# Mutating a minibinder against actophorin-like from Ruditapes philippinarum

Target, the actophorin-like protein of Ruditapes philippinarum: MASGVKANSECKKVFEKLMRPETSHVKDEGEEEIGRFVIMKLNENNSEIIVEYKSKPEETFDDFRALMDAAAKAGEGRYAFYDVLKSDQDEKAHKGAKGDMAMIVWCSDEECGIKQKMLYSSSKSALKKACTGFKKEFQVNDLADLTLEELQSKFKK

Starting binder: GLSEEEYEELVEAFESGENYREIMLRLAELIEEREEEGMSEEEKEEFANLFDKLLNAYDRFQDSEEGEDREEARDNFFEAFKEILRALMQ

The two are predicted to dock like this:
């Protein structure tokens, strides 16, 4: 039983859309496509994990990295799911090929305080229970480590 | 610094096993209070290292399998938790 934190039902719904292959995606009327990542966060009173941002199809890892950096500049951690393609060639080609889904726990050592680190570490199990089937979880604490090369390397190991 | 009574209360809360999230948040508050009172550069480095050790032990505990692996992971987590408490008592 999760004590004091839960994942909002939107988290699972959005994650499942992100996990679908592009060729098999069934869209509801009026619903926009989700790109390759979503960002989630703890709500104001830290009782619930909510969807903060759903990427647009054209958004890249650089766009994702900028959003995560903005959160760190505000002294806050984040969770994210990113569909990491297996090679730099696939990423540069922007193919619709399916990659491996990474769960990223983001909390900058330089910019986040101890309370933020504790909150995101202690709450992640609630998100993992709601969003199952991702390939690997990554704890990232430094913007320099938040790179496609690092994520791709860790999937090969 | 942290009193002996506060130490025993936090240890008892940890041993109950009912709400690690609340206990971890309380510990973070205590460290922040110590920081507001002022820390030397050596103290800052000590607490940063202890805190990283605690978070790693907690991650291993959360990912552990039932049985001896989980019991050992919990013991390591408990020792890391107590190590920070002892540093706070200084």
């Amino acid at each position: 039983m999760a004590s004091g934190v839960k994942a909002n039902s939107e988290c699972k719904k959005v994650f499942e859309k992100l996990m679908r292959p592009e060729t098999s995606h069934v869209k509801d009327e009026g619903e926009e496509e989700i790109g390759r990542f979503v960002i989630m966060k703890l709500n104001e009173n830290n009782s619930e994990i909510i969807v903060e941002y759903k990427s647009k199809p054209e958004e890249t890892f650089d766009d994702f990295r900028a959003l995560m950096d903005a959160a760190a500049k505000a002294g806050e951690g984040r969770y994210a799911f990113y569909d990491v393609l297996k090679s730099d060639q696939d990423e540069k080609a922007h193919k619709g090929a399916k990659g491996d889904m990474a769960m990223i726990v983001w909390c900058s050592d330089e910019e986040c305080g101890i309370k933020q680190k504790m909150l995101y570490s202690s709450s992640k199990s609630a998100l993992k229970k709601a969003c199952t089937g991702f390939k690997k979880e990554f704890q990232v604490n430094d913007l320099a480590d938040l790179t496609l090369e690092e994520l791709q390397s860790k999937f090969k190991k | 610094g942290l009193s002996e009574e506060e130490y025993e209360e936090l240890v008892e809360a940890f041993e109950s096993g009912e709400n690690y999230r609340e206990i971890m948040l309380r510990l973070a508050e205590l460290i922040e209070e110590r920081e507001e009172e002022g820390m030397s550069e050596e103290e800052k480095e000590e607490f940063a290292n202890l805190f990283d050790k605690l978070l790693n032990a907690y991650d291993r505990f959360q990912d552990s399998e039932e049985g001896e692996d989980r019991e050992e992971a919990r013991d390591n987590f408990f020792e890391a938790f107590k190590e920070i408490l002892r540093a706070l008592m200084q």

All structures and binding changes were computed rather than measured, reflecting a prediction model's assessment of each variant's interface.

## Step 1: N19V/M24Q

N19V/M24Q was predicted to destabilize the complex relative to the starting design. The binder's loop residue N19 had hydrogen-bonded to target S3, and M24 on helix 2 had rested against target M118. The variant could not be placed reliably, leaving its contacts unknown.

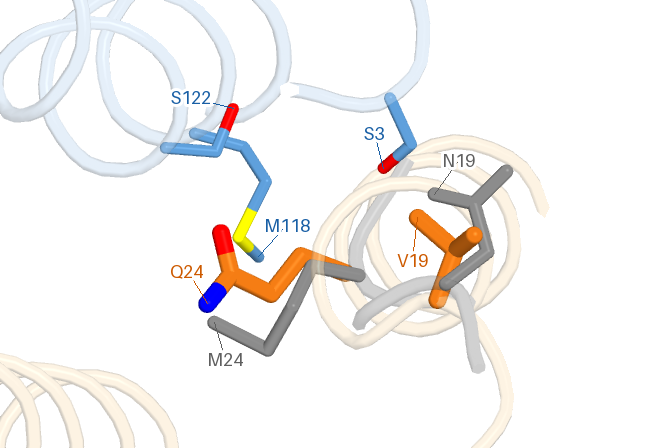
N19V/M24Q overlaid on the earlier pose near target S3, M118 and S122, with old side chains gray, new ones orange and target residues blue. Dashes in these pictures mark polar contacts in a single prediction; the text follows the consensus of the predictions, so the two can differ.

## Step 2: I31V/E35V

Predicted affinity held about steady with I31V/E35V. On helix 2, the smaller V31 still met target I114, while V35 lost the glutamate's marginal contact with it. That hydrophobic contact apparently tolerated a shorter side chain at 31.

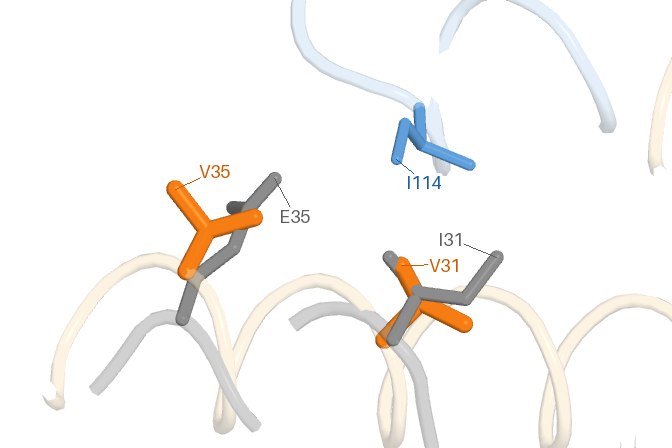
I31V/E35V beside target I114.

## Step 3: R21P/F51M

R21P/F51M made little difference to predicted affinity. R21 on helix 2 had touched target V5 and hydrogen-bonded to S122, S123 and the N46 backbone; proline only grazed S122. On helix 3, M51 kept the phenylalanine's contacts with target I114 and M118 but not K117. The contacts did not explain why these losses cost so little.

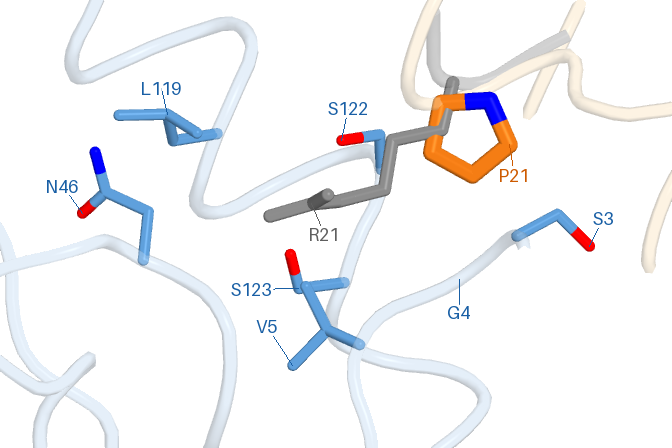
R21P near target V5, N46, S122 and S123.

## Step 4: A28L/Q62I

With A28L/Q62I, predicted affinity fell. A28 on helix 2 had sat against target I114 and M118, while Q62 on helix 3 had skimmed target S121, K124 and S125. No dependable pose emerged. Leucine may have crowded the alanine's site, although neither mutation was tested alone.

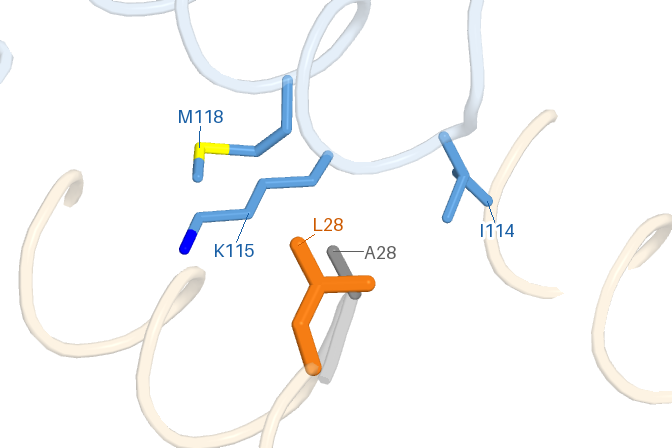
A28L with target I114, K115 and M118.

## Step 5: M24I/F51W

M24I/F51W decreased predicted affinity. Both original binder residues had leaned on target M118, with F51 also covering I114 and K117. The variant's placement was uncertain, but a branched isoleucine or bulky tryptophan could have fitted this patch poorly despite being hydrophobic.

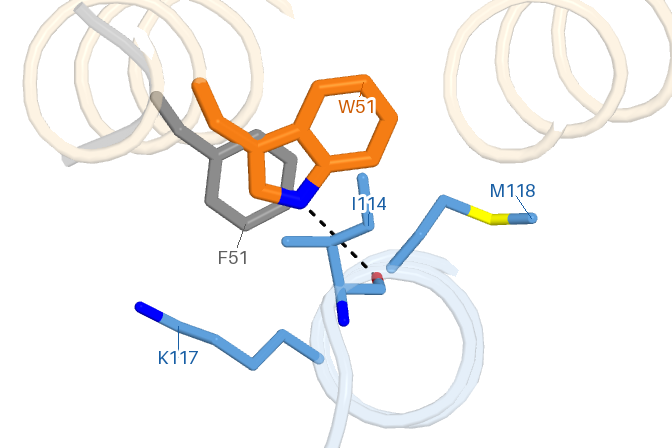
F51W with target I114, K117 and M118.

## Step 6: L25I/Q62Y

The complex was predicted to be about as stable with L25I/Q62Y. On helix 2, I25 retained target L119 but lost M118. Y62 reached further than glutamine, meeting target M1 and S125 and hydrogen-bonding to K129, and binder E32 gained a hydrogen bond to the target I114 backbone. The added contacts brought no net benefit.

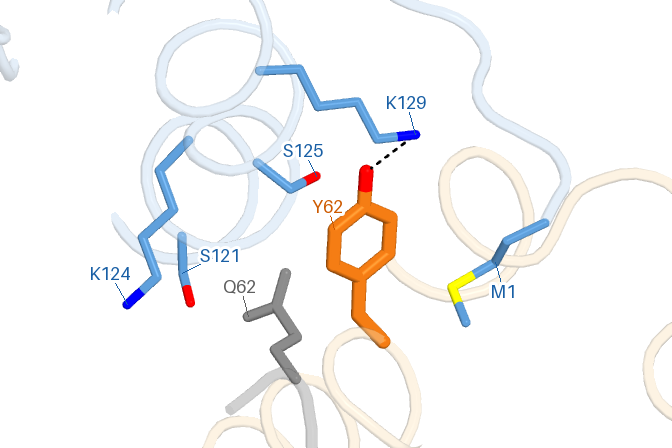
Q62Y among target M1, S125 and K129.

## Step 7: E18K/L55V

E18K/L55V left predicted affinity essentially unchanged. Binder loop position 18 made no lasting target contact with either charge. On helix 3, V55 settled against target S121, replacing leucine's faint contacts with K117, M118 and S121 in what seemed an even trade.

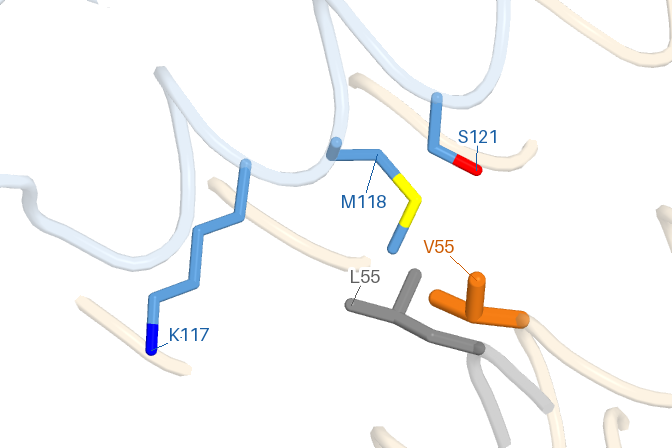
L55V near target K117, M118 and S121.

## Step 8: L25V/E41R

Predicted affinity stayed roughly level after L25V/E41R. Binder V25 kept target L119 and exchanged M118 for K115, while binder E32 gained a hydrogen bond to the target I114 backbone. Position 41 on helix 3 had no steady target partner before or after.

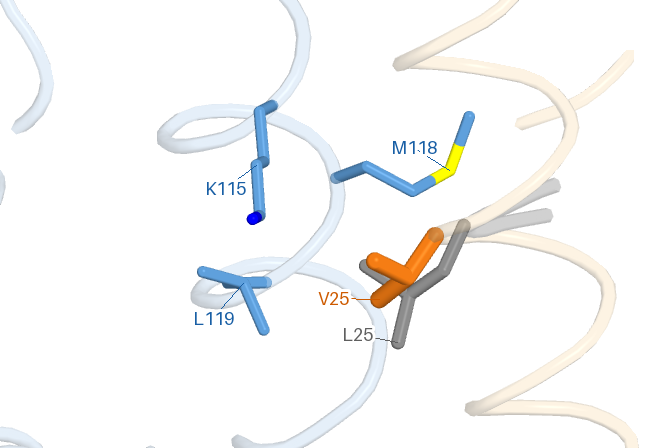
L25V beside target K115, M118 and L119.

## Step 9: N19R/M24Q

N19R/M24Q was predicted neither to stabilize nor to destabilize the complex appreciably. Binder R19 lost the hydrogen bond to target S3, and Q24 lay against target M118 as methionine had. Since step 1 shared M24Q, its decline pointed to valine at 19, at least in that pairing, rather than simply to a missing hydrogen bond.

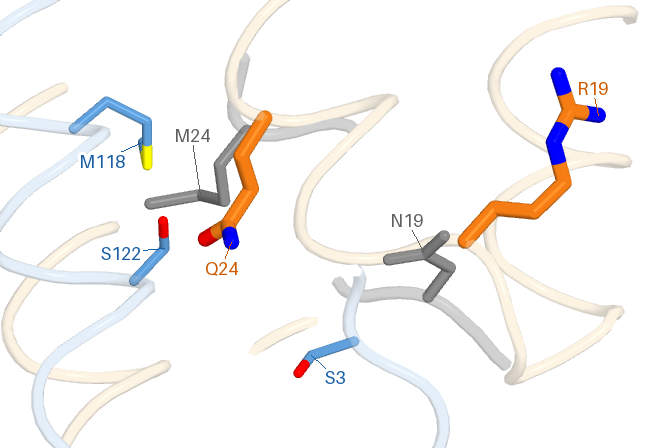
N19R/M24Q with target S3, M118 and S122.

## Step 10: L25V/D59S

Predicted affinity rose sharply with L25V/D59S, which replaced the starting design as the current lead. On helix 3, the salt bridge from D59 to target K124 became a serine hydrogen bond, while V25 kept target L119 and lost M118. Binder E32 gained packing and a backbone hydrogen bond at target I114, and binder Q62 bonded to the target S122 backbone.

L25V had brought no gain in step 8, so D59S was the likelier contributor, alone or together with it. A small, neutral serine may have let helix 3 settle more favorably while still engaging the lysine.

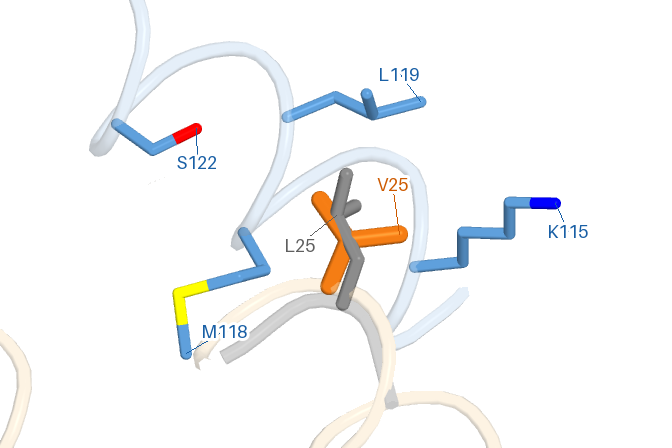
L25V with target K115, M118, L119 and S122.

## Step 11: A28K/D63L

Added to the current lead, A28K/D63L was predicted to destabilize the complex severely. No trustworthy pose was found. Lysine put length and charge where binder A28 had met hydrophobic target I114 and M118. On helix 3, leucine could not keep the salt bridge from D63 to target K128, though it removed a like charge near target E137. Either mutation could have been responsible.

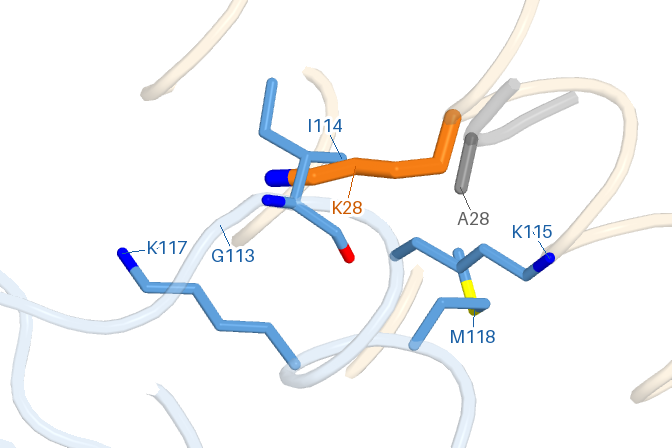
A28K overlaid on the earlier pose near target I114, K115 and M118.

## Step 12: E32K/E35R

E32K/E35R sent predicted affinity steeply down. Binder E32 had nestled against target I114 and K115 and hydrogen-bonded to their backbone, whereas E35 had only brushed I114. The new arrangement was unresolved. Lysine cannot accept hydrogen bonds from backbone amides, and the added positive charges may also have repelled target K115.

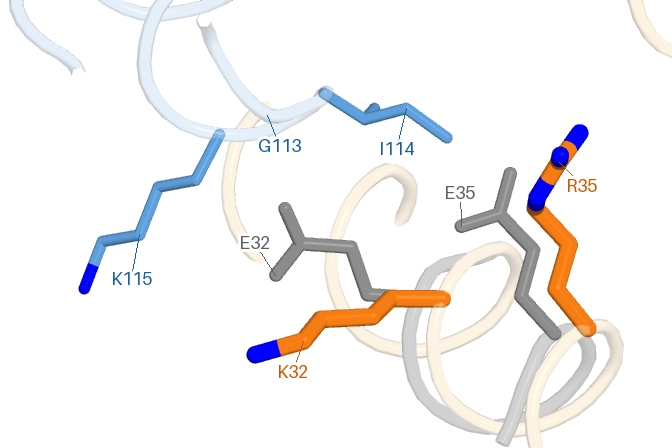
E32K/E35R near target G113, I114 and K115.

## Step 13: F51W/L54P

A large decrease in predicted affinity followed F51W/L54P. Binder W51 held target I114 and M118 but lost K117, and P54 gave up leucine's light touch on M118. Binder D63 also no longer lay near target E137. Proline may have distorted helix 3, though tryptophan, also present in step 5, remained suspect.

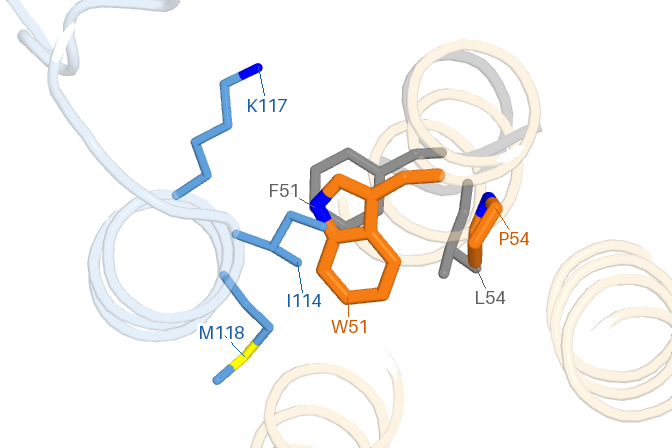
F51W/L54P beside target I114, K117 and M118.

## Step 14: R21T/Y58N

Predicted affinity fell markedly with R21T/Y58N. Binder T21 still touched target V5 and S122 but lacked arginine's hydrogen bonds. On helix 3, N58 replaced tyrosine's packing against target M118 and S122 with a hydrogen bond to S122. Binder E32 lost its backbone bonds, and new packing by V25, L54 and Q62 did not compensate. Given the tolerance of R21P earlier, losing the aromatic ring seemed the likelier cause.

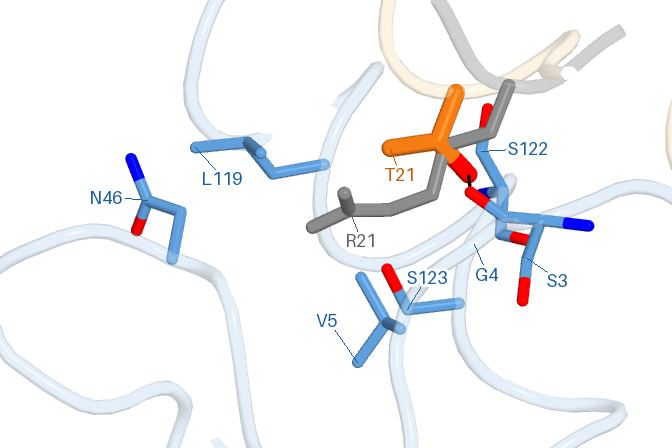
R21T near target V5, N46, S122 and S123.

## Step 15: V25Q/F51V

V25Q/F51V lowered predicted affinity. Binder Q25 still met target L119, while V51 kept I114 and M118 but lost K117. Binder D52 gained a salt bridge to target K117 and L27 reached target M118, yet binder E32 and Q62 both lost contacts. The smaller valine may have shifted how the helices sat.

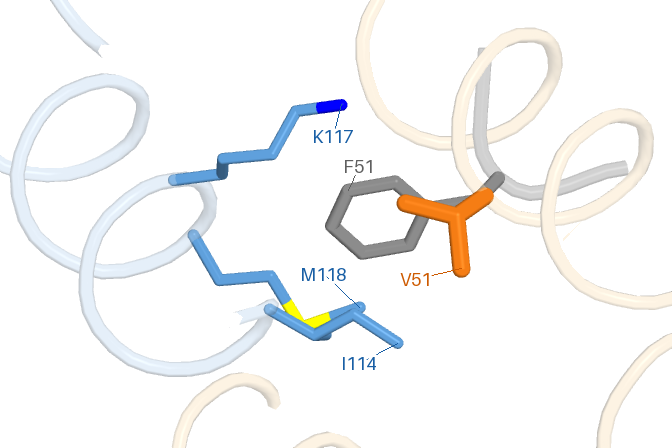
F51V with target I114, K117 and M118.

## Step 16: E32V/S59Y

E32V/S59Y was predicted to destabilize the complex greatly. Binder V32 lost the glutamate's hold on target I114 and K115. Y59 left target K124 to rest on S121 and hydrogen-bond to Q139, while binder Q62 lost its backbone bond and D63 its salt bridge. Both helices thus lost polar anchors, and either loss could have mattered.

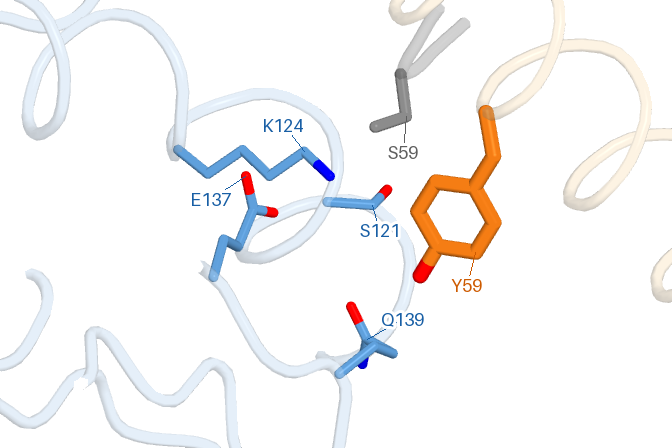
S59Y among target S121, K124, E137 and Q139.

## Step 17: I31L/E36A

Predicted affinity increased with I31L/E36A, making this variant the current lead. On helix 2, L31 lay against target I114 as isoleucine had, and position 36 had no stable target contact in either form. The contacts did not account for the gain; a better leucine fit or alanine's preference for helices might have contributed.

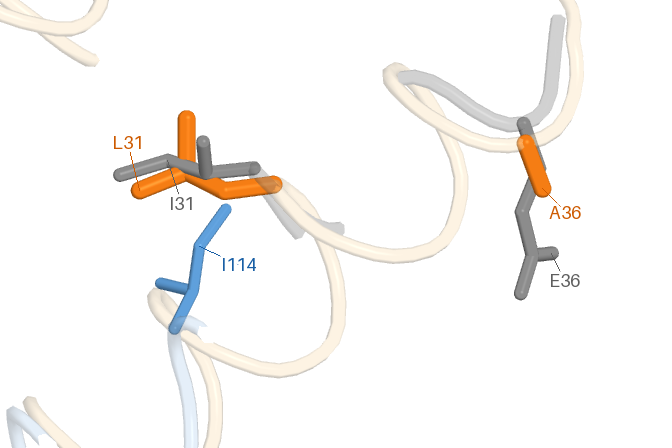
I31L/E36A beside target I114.

## What the predictions favored

The best design came from step 17 and carried L25V/I31L/E36A/D59S. Its interface was confidently modelled, with predicted affinity far above that of the start.

Final binder: GLSEEEYEELVEAFESGENYREIMVRLAELLEEREAEGMSEEEKEEFANLFDKLLNAYSRFQDSEEGEDREEARDNFFEAFKEILRALMQ

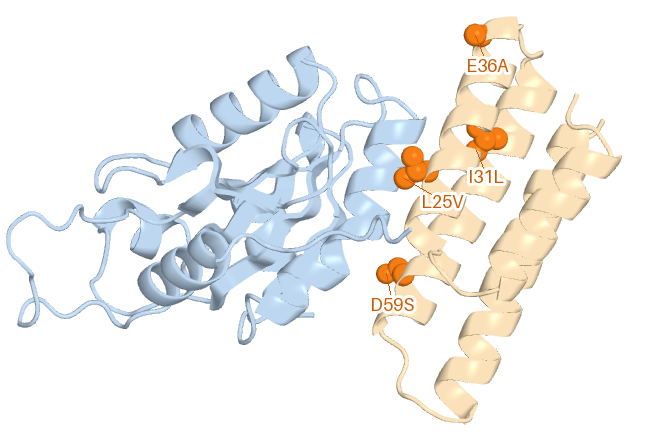
The final complex, with the target pale blue, the binder pale orange and side chains that differ from the start as orange spheres.

The predictions favored a hydrophobic face around target I114 and M118, formed by binder M24, A28, L31, F51, L55 and Y58. Small alanine at 28 and aromatic tyrosine at 58 appeared best kept, while 51 accepted phenylalanine or methionine. Positions 25, 31 and 55 tolerated aliphatic swaps.

Around that face, the favored polar contacts were binder E29 with target K115, E32 with the neighboring target backbone, a small S59 with target K124, Q62 with the target S122 backbone, and acidic D63 with target K128. The hydrogen bonds of binder N19 and R21 persisted but seemed less essential.

Disfavored variants carried valine at 19, larger residues at 28, tryptophan or valine at 51, proline at 54, asparagine at 58 or tyrosine at 59, or lacked the acid at 32 or 63. Because the mutations came in pairs, each of these single-position preferences remained an inference.